# Editing a minibinder against ribose-5-phosphate isomerase

The target is ribose-5-phosphate isomerase from Bacteria candidate phyla.

Target sequence: MNIYLAADHGGFKLKEHLENILSSENHEIVDLGPATTDPIDDYPDFAFSVAQAVANEKDSLGLLLCRSGQGVCVVANKIAGVRAAVAWNEEVARAGRRDDHINVLCLPSDYVSQKEAEKIVQAWLNAKPGQDERYMRRLEKIKAIEEHSKNY

Starting binder sequence: SAYRLMRGILQAMIEVLESEEGVPPDEGDPEVARALRRYRASGYDLRSGREVQIALRARMRRLYERNPEAYRRVYRALLESYREVFEEFRRQ

Here is the predicted structure of the unmutated complex.
């Protein structure tokens, strides 16, 4: 399973930290950049690339880092097949994976420590997408909304 | 497969850097050259491929230090190339 990573300048240090941790645990990491902090970068550019990768590869995951996590989450959710969420603690991440099949996790680097971020990502990765009929029914409704939303 | 995706991503990085700088990125960059040799020797395994990506990102970081505008052109071109790589991978 591939995990696609990107960050803006505000999330760059957290991305590098998480990449080192996840690689040491034999996750297959695909870092889509940036390669350094550039204070004038535009988060939609790389958030779109991560979201596109996840939408185009079954069972892949994405991890987006920026200061609040909000902007990258907005961008990722514009791509059909992506279910992105901001997670600020382990239980939010676990529930989002289990209940809503979140496949792009957005971390707010200004509001979580590197240690907290490690736990949040691990909770998300270790959770299993719930298969109960109610969850699957809700996901089908989200998919139907996506298929119609291109008229907005 | 995952290793085919990694090869496509690394090829995109190499081609974009060569195009912008006029030379292959492993020329004058022993870290990239060593990582590429290990990658080929491993039979293109994913861990060695990641090490090549790390070396290429370090090359890009040094480009930013010398010429931020060149870095921005490279990275924009790279993101465009990634979209093509992902599309090709999906078709397989």
């Amino acid at each position: 399973m591939n995990i696609y990573l990107a960050a803006d300048h505000g999330g760059f240090k957290l991305k590098e930290h998480l990449e080192n941790i996840l690689s040491s645990e034999n996750h297959e990491i695909v870092d889509l950049g940036p390669a350094t902090t550039d204070p004038i970068d535009d988060y939609p550019d790389f958030a779109f690339s991560v979201a596109q990768a996840v939408a185009n590869e079954k069972d892949s995951l994405g991890l987006l880092l920026c200061r609040s996590g909000q902007g990258v989450c907005v961008v990722a959710n514009k791509i059909a097949g992506v279910r992105a969420a901001v997670a600020w603690n382990e239980e939010v991440a676990r529930a989002g994976r289990r209940d809503d099949h979140i496949n792009v996790l957005c971390l707010p680097s200004d509001y979580v420590s590197q240690k907290e971020a490690e736990k949040i990502v691990q909770a998300w990765l270790n959770a299993k997408p719930g298969q109960d009929e109610r969850y699957m029914r809700r996901l089908e409704k989200i998919k139907a909304i996506e298929e119609h939303s291109k008229n907005y | 497969s995952a290793y085919r995706l990694m090869r496509g991503i690394l090829q995109a990085m190499i081609e974009v850097l060569e195009s912008e700088e006029g030379v292959p990125p492993d020329e004058g960059d022993p870290e990239v050259a060593r990582a590429l040799r290990r990658y080929r020797a491993s039979g293109y395994d994913l861990r060695s491929g990641r090490e090549v990506q790390i070396a290429l990102r370090a090359r890009m970081r040094r480009l930013y230090e010398r010429n931020p505008e060149a870095y921005r052109r490279v990275y924009r071109a790279l993101l465009e190339s990634y979209r093509e790589v992902f599309e090709e991978f999906r078709r397989q």

All the structures and binding outcomes here come from prediction, and none has been measured.

## 1. Tyr82Phe

Tyr82, in the binder's fourth helix, rests against the target's Leu32. What happens if its hydroxyl is removed?

The edit is expected to hurt, so the starting design remains the parent, the best design so far. Phe82 still touches Leu32, and the contacts leave the loss unexplained.

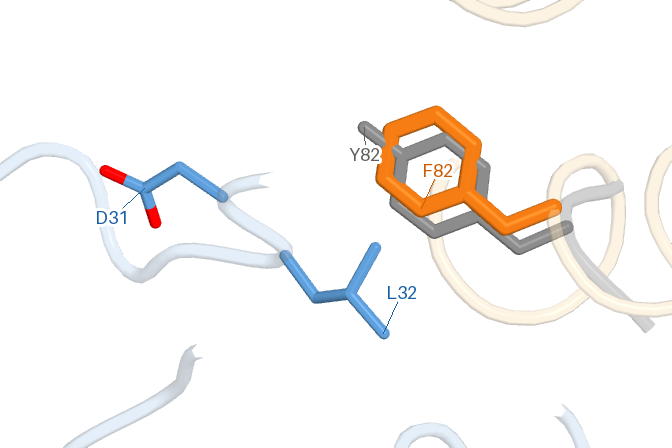
Tyr82Phe near target Asp31 and Leu32, with the old side chain in gray, the new one in orange and target residues in blue. Here and below, any dashes link polar atoms that lie close in one sampled model; a bond that most other predictions lack is treated as absent in the text.

## 2. Tyr71Phe

Also in helix 4, the binder's Tyr71 lies against target Thr36 and hydrogen-bonds to the backbone of target Ala35. How does phenylalanine fare here?

This mutant is expected to hurt binding badly and is dropped. Phe71 keeps the Thr36 contact but cannot make the hydrogen bond. The binder shifts, and its Arg57 loses a salt bridge to target Glu19. The hydroxyl probably fixes the binder's position on this target loop.

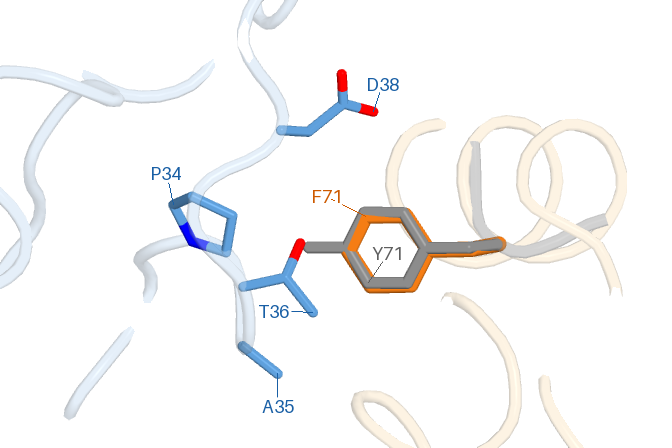
Tyr71Phe beside target Pro34, Ala35, Thr36 and Asp38.

## 3. Arg50Lys

Arg50, in binder helix 3, forms a salt bridge with target Glu19 and a hydrogen bond with target Ser23. Can lysine stand in for it?

Predicted binding is essentially unchanged, and the parent keeps arginine. Lys50 holds the salt bridge but lets go of Ser23, while the binder's Arg57 parts from Glu19. A positive charge at position 50 appears to be enough, with the Ser23 bond adding little.

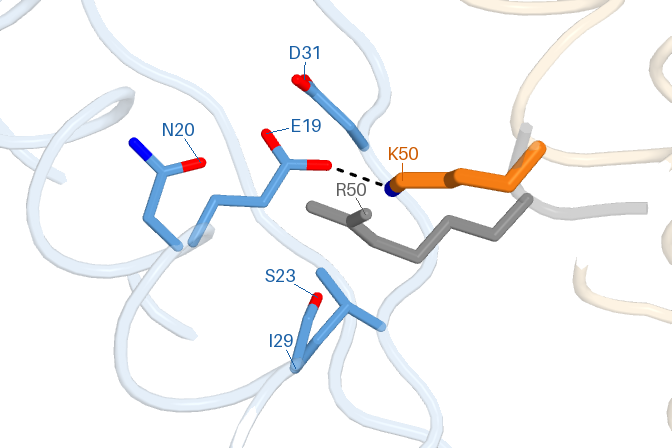
Arg50Lys with target Glu19, Asn20, Ser23, Ile29 and Asp31.

## 4. Ala2Gln

Ala2, in the loop that begins the binder, only grazes target Asn2 and Glu28. What does a longer, polar side chain do?

Glutamine is expected to help, and this mutant becomes the parent. Gln2 settles against target Asn2. Farther off, binder Arg50 meets target Ile29, and binder Arg57 gives up its Glu19 salt bridge while gaining hydrogen bonds to the backbone of target Gly33 and Pro34. The benefit may come from glutamine's reach, from this resettling, or from both.

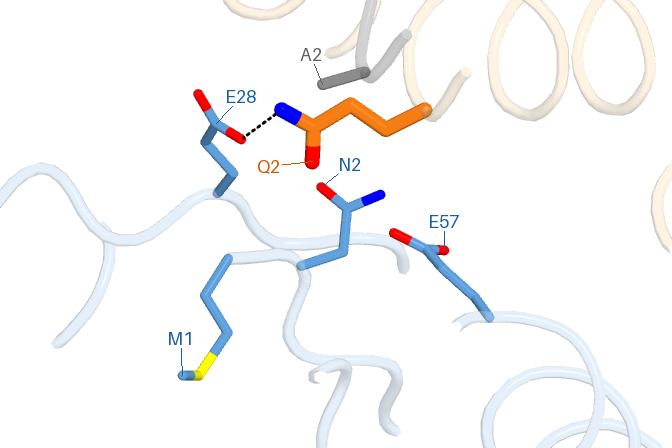
Ala2Gln near target Met1, Asn2, Glu28 and Glu57.

## 5. Gln53Asn

In helix 3, binder Gln53 leans on target Asp31 and hydrogen-bonds to its backbone. What if the amide sits on a shorter side chain?

Shortening it is expected to hurt, so Gln53 stays. Asn53 retains the hydrogen bond but not the packing. Binder Arg57 also abandons the target's Gly33 and Pro34 for Glu16 and Glu19. Glutamine's extra carbon likely lets it bond and pack at once.

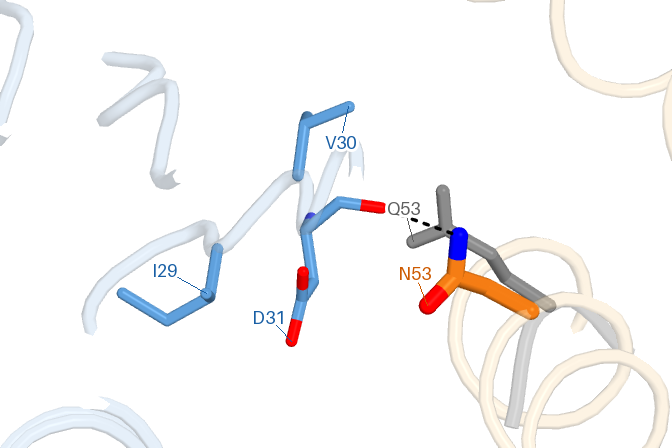
Gln53Asn beside target Ile29, Val30 and Asp31.

## 6. Tyr82Phe

The binder's Tyr82 still sits against target Leu32 in the parent carrying Gln2. How does phenylalanine do in this setting?

Once again it is expected to hurt, and it is not kept. The ring remains on Leu32, but binder Gln2 leaves target Asn2 and binder Arg50 loses its packing with target Glu19 and Ile29. The same result in both parents suggests that the hydroxyl matters, though no hydrogen bond to the target accounts for it.

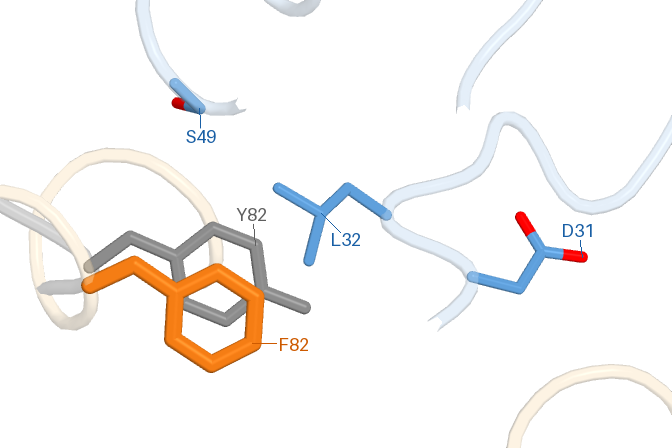
Tyr82Phe with target Asp31, Leu32 and Ser49.

## 7. Arg57His

Arg57, in binder helix 3, forms a salt bridge with target Asp31, touches Ala35 and hydrogen-bonds to the backbone of Gly33 and Pro34. It also lies close to the like charge of target Lys15. What follows from putting histidine here?

The edit is expected to hurt severely, and the parent stands. His57 touches target Leu32 and bonds to its backbone, but arginine's salt bridge and hydrogen bonds are gone. Histidine is short and mostly neutral, so any relief near Lys15 seems to be far outweighed by the lost charge and reach.

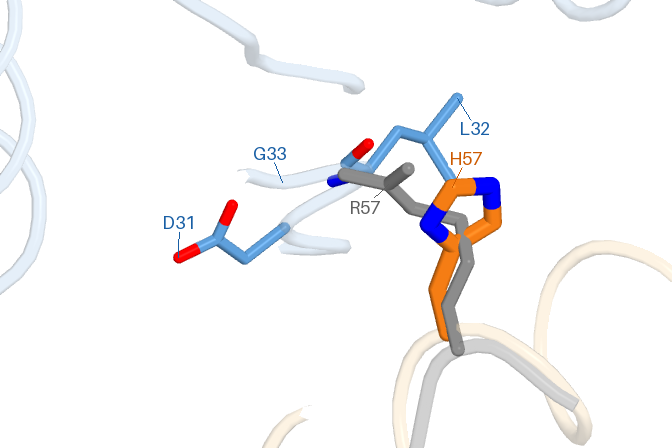
Arg57His near target Asp31, Leu32 and Gly33, with the parent laid onto the mutant's pose.

## 8. Arg90Tyr

Near the end of helix 4, binder Arg90 lies against target Asn56. How does an aromatic ring compare?

Tyrosine is expected to hurt, and Arg90 is retained. Tyr90 touches the same asparagine, so the contacts offer no explanation. Arginine's charge or flexibility may suit this polar patch better.

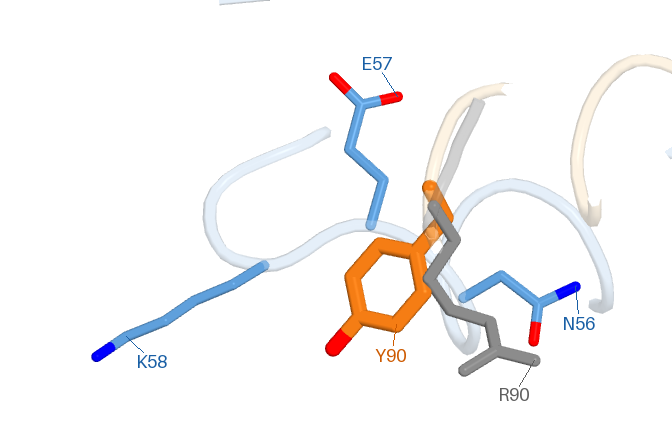
Arg90Tyr near target Asn56, Glu57 and Lys58, with the parent laid onto the mutant's pose.

## 9. Arg57Trp

Binder Arg57 engages target Asp31 through charge and the following loop through hydrogen bonds and packing. What does tryptophan's broad ring make of the site?

This edit is expected to hurt a great deal and is discarded. Trp57 spreads over the target from Asp31 to Ala35 and bonds to the Asp31 backbone. Yet it loses the salt bridge and the bonds to Gly33 and Pro34. Wider coverage apparently cannot replace arginine's polar interactions.

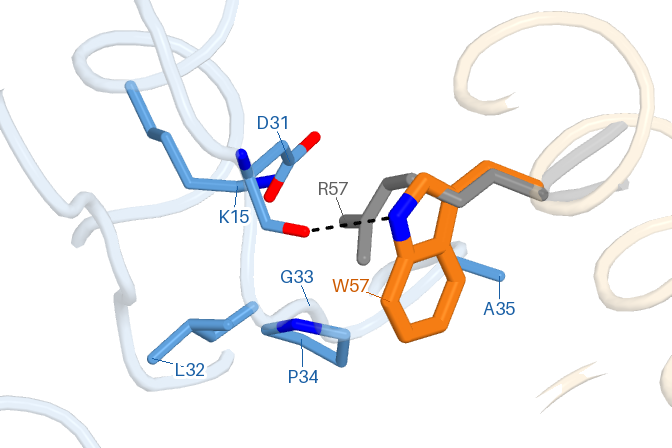
Arg57Trp with target Lys15 and the stretch from Asp31 to Ala35.

## 10. Phe89Val

Phe89, late in binder helix 4, touches target Asn56 and Glu57. What is the effect of a much smaller hydrophobic residue?

Valine is expected neither to help nor to hurt, and the parent is unchanged. Val89 makes no consistent contact with the target, which suggests that the phenyl ring contributes little against these polar residues.

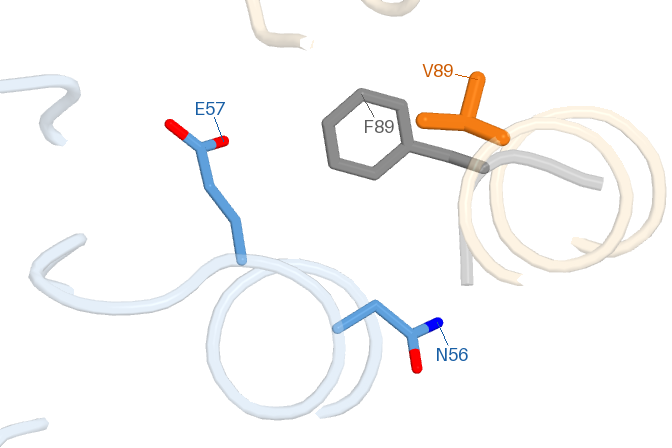
Phe89Val beside target Asn56 and Glu57.

## 11. Phe89Trp

What if the binder's Phe89, still resting on target Asn56 and Glu57, is enlarged instead?

The prediction is again about level with the parent, which keeps Phe89. Trp89 only brushes the same residues. With smaller and larger side chains both tolerated, this position probably lies at the margin of the interface.

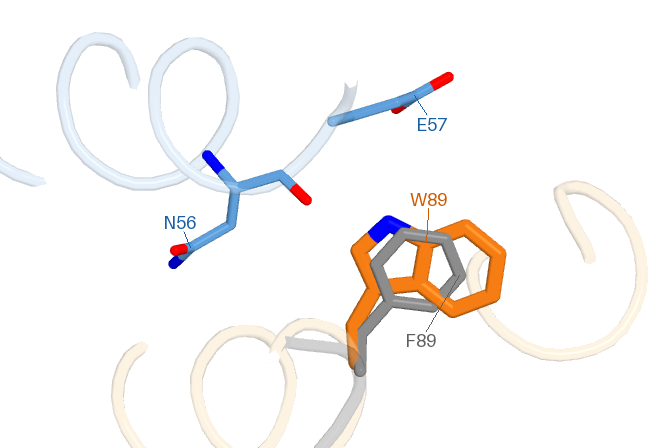
Phe89Trp beside target Asn56 and Glu57.

## 12. Arg76Glu

Arg76, in binder helix 4, has no lasting contact with the target. Does reversing its charge matter?

The reversal is expected to hurt greatly, so it is not carried forward. Glu76 makes no lasting contact either, but binder Gln2, Arg50 and Arg57 lose their holds on target Asn2, Ile29 and Gly33, respectively. Target Asp42 and Asp45 lie nearby, and charges act at a distance, so repulsion is a plausible cause. An effect on the binder's own fold is also possible.

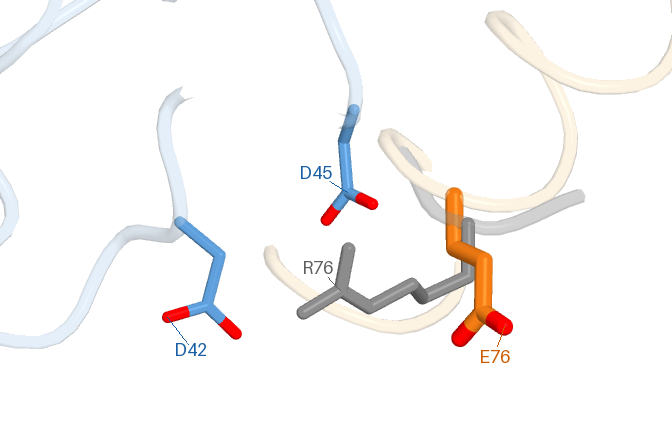
Arg76Glu with target Asp42 and Asp45.

## 13. Tyr64His

Tyr64, in binder helix 3, covers target Thr36 and Asp38. How does histidine's smaller ring perform?

It is expected to hurt considerably, and Tyr64 stays. His64 touches Thr36 but no longer Asp38. The binder's first residues rearrange, with Gln2 bonding to target Tyr4 and Ala53 and binder Tyr3 to target Glu28, but this does not compensate. Tyrosine's length may be needed to span this part of the target loop.

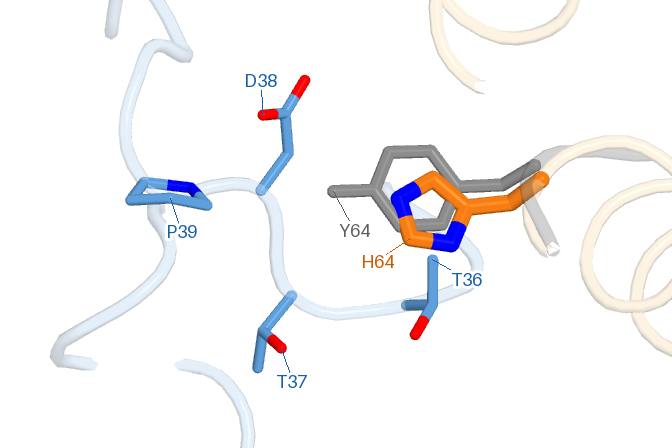
Tyr64His beside target Thr36, Thr37, Asp38 and Pro39.

## 14. Leu79Val

Leu79, in binder helix 4, sits against target Asp45. What happens with the shorter, branched valine?

No real change in binding is expected, and the parent keeps leucine. Val79 touches target Asp45 and Phe48, and binder Tyr75 gains contact with target Phe46. Meanwhile binder Arg57 swaps its bonds to target Gly33 and Pro34 for the Glu19 salt bridge. Either aliphatic residue seems to fit, perhaps because gains and losses offset each other.

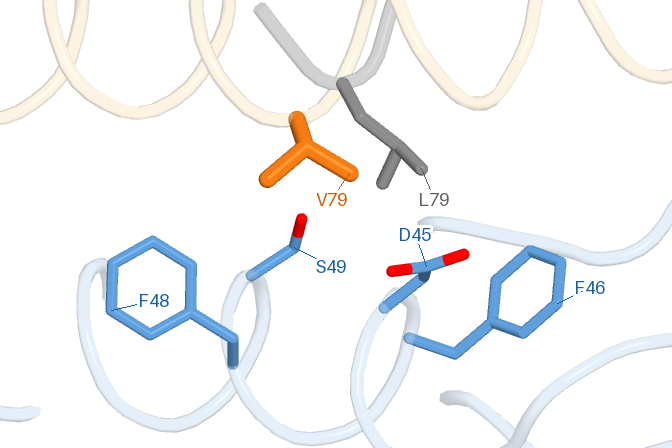
Leu79Val with target Asp45, Phe46, Phe48 and Ser49.

## 15. Phe86Leu

From helix 4, binder Phe86 reaches target Leu32, Gln52 and Ala53. Is leucine an equivalent here?

The swap is expected to hurt heavily, leaving the parent in place. Leu86 keeps Gln52 and Ala53 and adds a hydrogen bond from its backbone to target Asn56, but it misses Leu32. Contacts also shift along binder helix 3. The large, flat ring probably fills the space between the target's loop and helix better than leucine can.

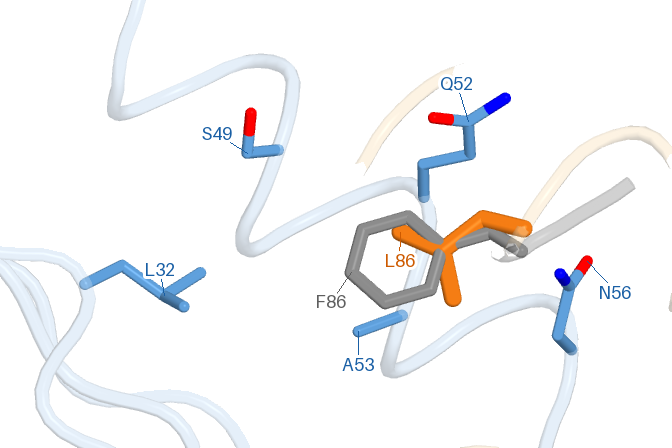
Phe86Leu among target Leu32, Ser49, Gln52, Ala53 and Asn56.

## 16. Arg57Asp

Binder Arg57 sits near both the positive Lys15 and the negative Asp31 of the target, pairing with the latter and bonding to the loop beyond. How does a negative charge fare between them?

Aspartate is expected to hurt drastically and is rejected. The mutant cannot be placed reliably on the target, so its contacts are unknown. Repulsion from Asp31 is plausible. Like histidine and tryptophan, aspartate also lacks the long, positively charged side chain that this site appears to favor.

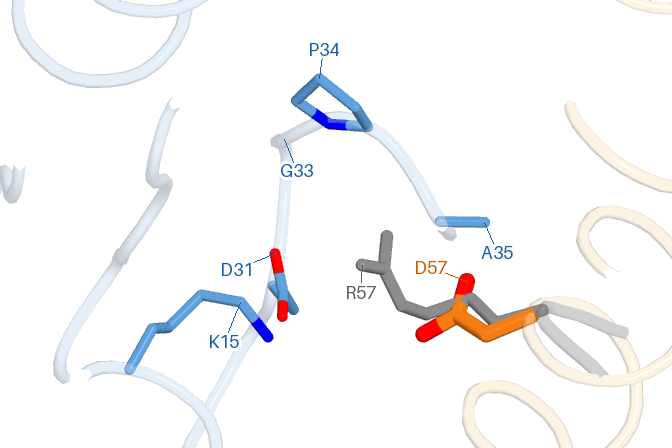
Arg57Asp with target Lys15, Asp31, Gly33, Pro34 and Ala35, the mutant laid onto the parent's pose.

## 17. Tyr64Ser

The ring of binder Tyr64 lies across target Thr36 and Asp38. What if the position has a hydroxyl but no ring?

This mutant is expected to hurt binding sharply and is set aside. Ser64, like histidine, keeps Thr36 and loses Asp38. Distant contacts go too, including that of binder Leu46 with target Glu28. Both substitutions point to a need for tyrosine's size and reach, which a small polar group does not supply.

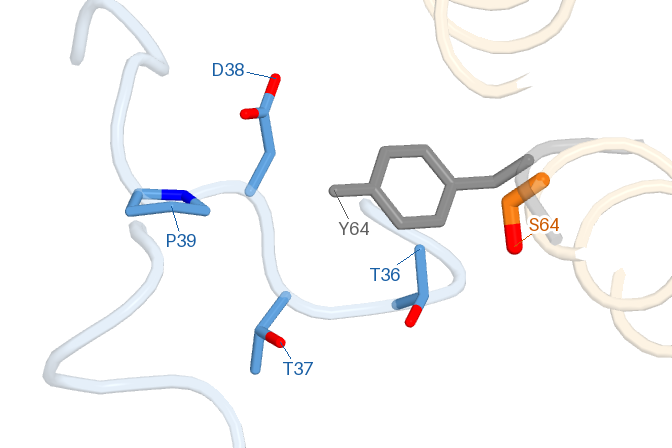
Tyr64Ser beside target Thr36, Thr37, Asp38 and Pro39.

## 18. Tyr3Ser

Tyr3, in the binder's opening loop, does not consistently touch the target. What does serine do in its place?

The edit is expected to help, and the mutant becomes the parent. Ser3 hydrogen-bonds to target Glu57. In helix 1, binder Leu5 now meets target Ala53 and Glu57, and binder Met6 meets target Asn2, although binder Gln2 and Leu46 lose their contacts. Removing the bulky ring may let the first helix settle closer, with the new bond steadying it.

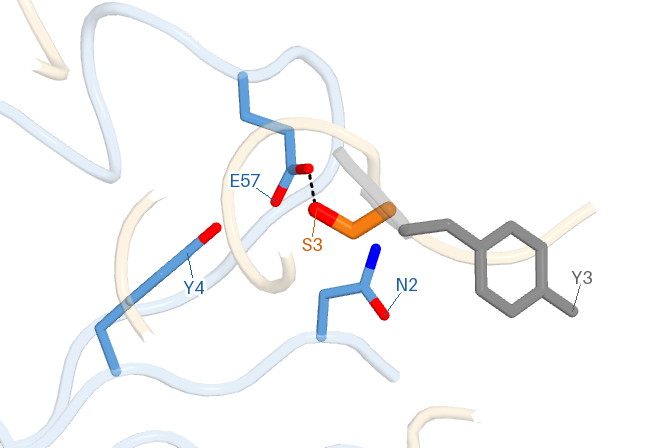
Tyr3Ser near target Asn2, Tyr4 and Glu57, with the previous parent laid onto the mutant's pose.

## What the target wants from a binder

The best design overall is Ala2Gln+Tyr3Ser. It is predicted to bind far better than the starting design, and its interface is modelled with confidence.

Final binder sequence: SQSRLMRGILQAMIEVLESEEGVPPDEGDPEVARALRRYRASGYDLRSGREVQIALRARMRRLYERNPEAYRRVYRALLESYREVFEEFRRQ

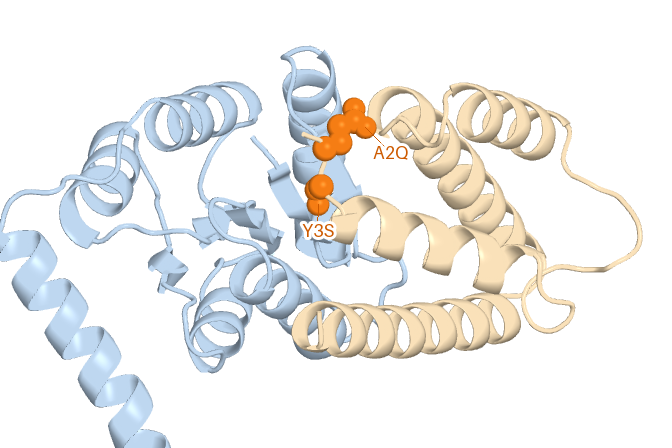
The final complex, with the target in pale blue, the binder in pale orange and the side chains that differ from the start as orange spheres.

The predictions favor a firm grip on the target stretch from Asp31 to Asp38, much of it through backbone hydrogen bonds. On the binder, that means arginine at 57 for Asp31 and the adjoining loop, glutamine at 53 for the Asp31 backbone, and tyrosine at 71 to bond with Ala35. Large aromatic residues are preferred alongside them: tyrosine at 64 over target Thr36 and Asp38, tyrosine at 82 against Leu32, and phenylalanine at 86 by Gln52 and Ala53. Binder Arg61, Arg72 and Tyr75 also hold this stretch, but their importance is untested.

Glutamine at binder position 2 and serine at 3 are favored, and in the final model binder Met6 and Ile9 lie on the target's strands around Tyr4 and Val30. Position 50 accepts arginine or lysine opposite target Glu19, position 79 takes leucine or valine, and position 89 tolerates hydrophobic residues of varied size.

The predictions argue against negative charge at binder positions 57 and 76, smaller side chains at 53, 64 and 86, loss of the hydroxyl at 71 or 82, and tyrosine in place of Arg90. Above all, they disfavor trading Arg57's salt bridge to target Asp31 and its backbone bonds for broader packing.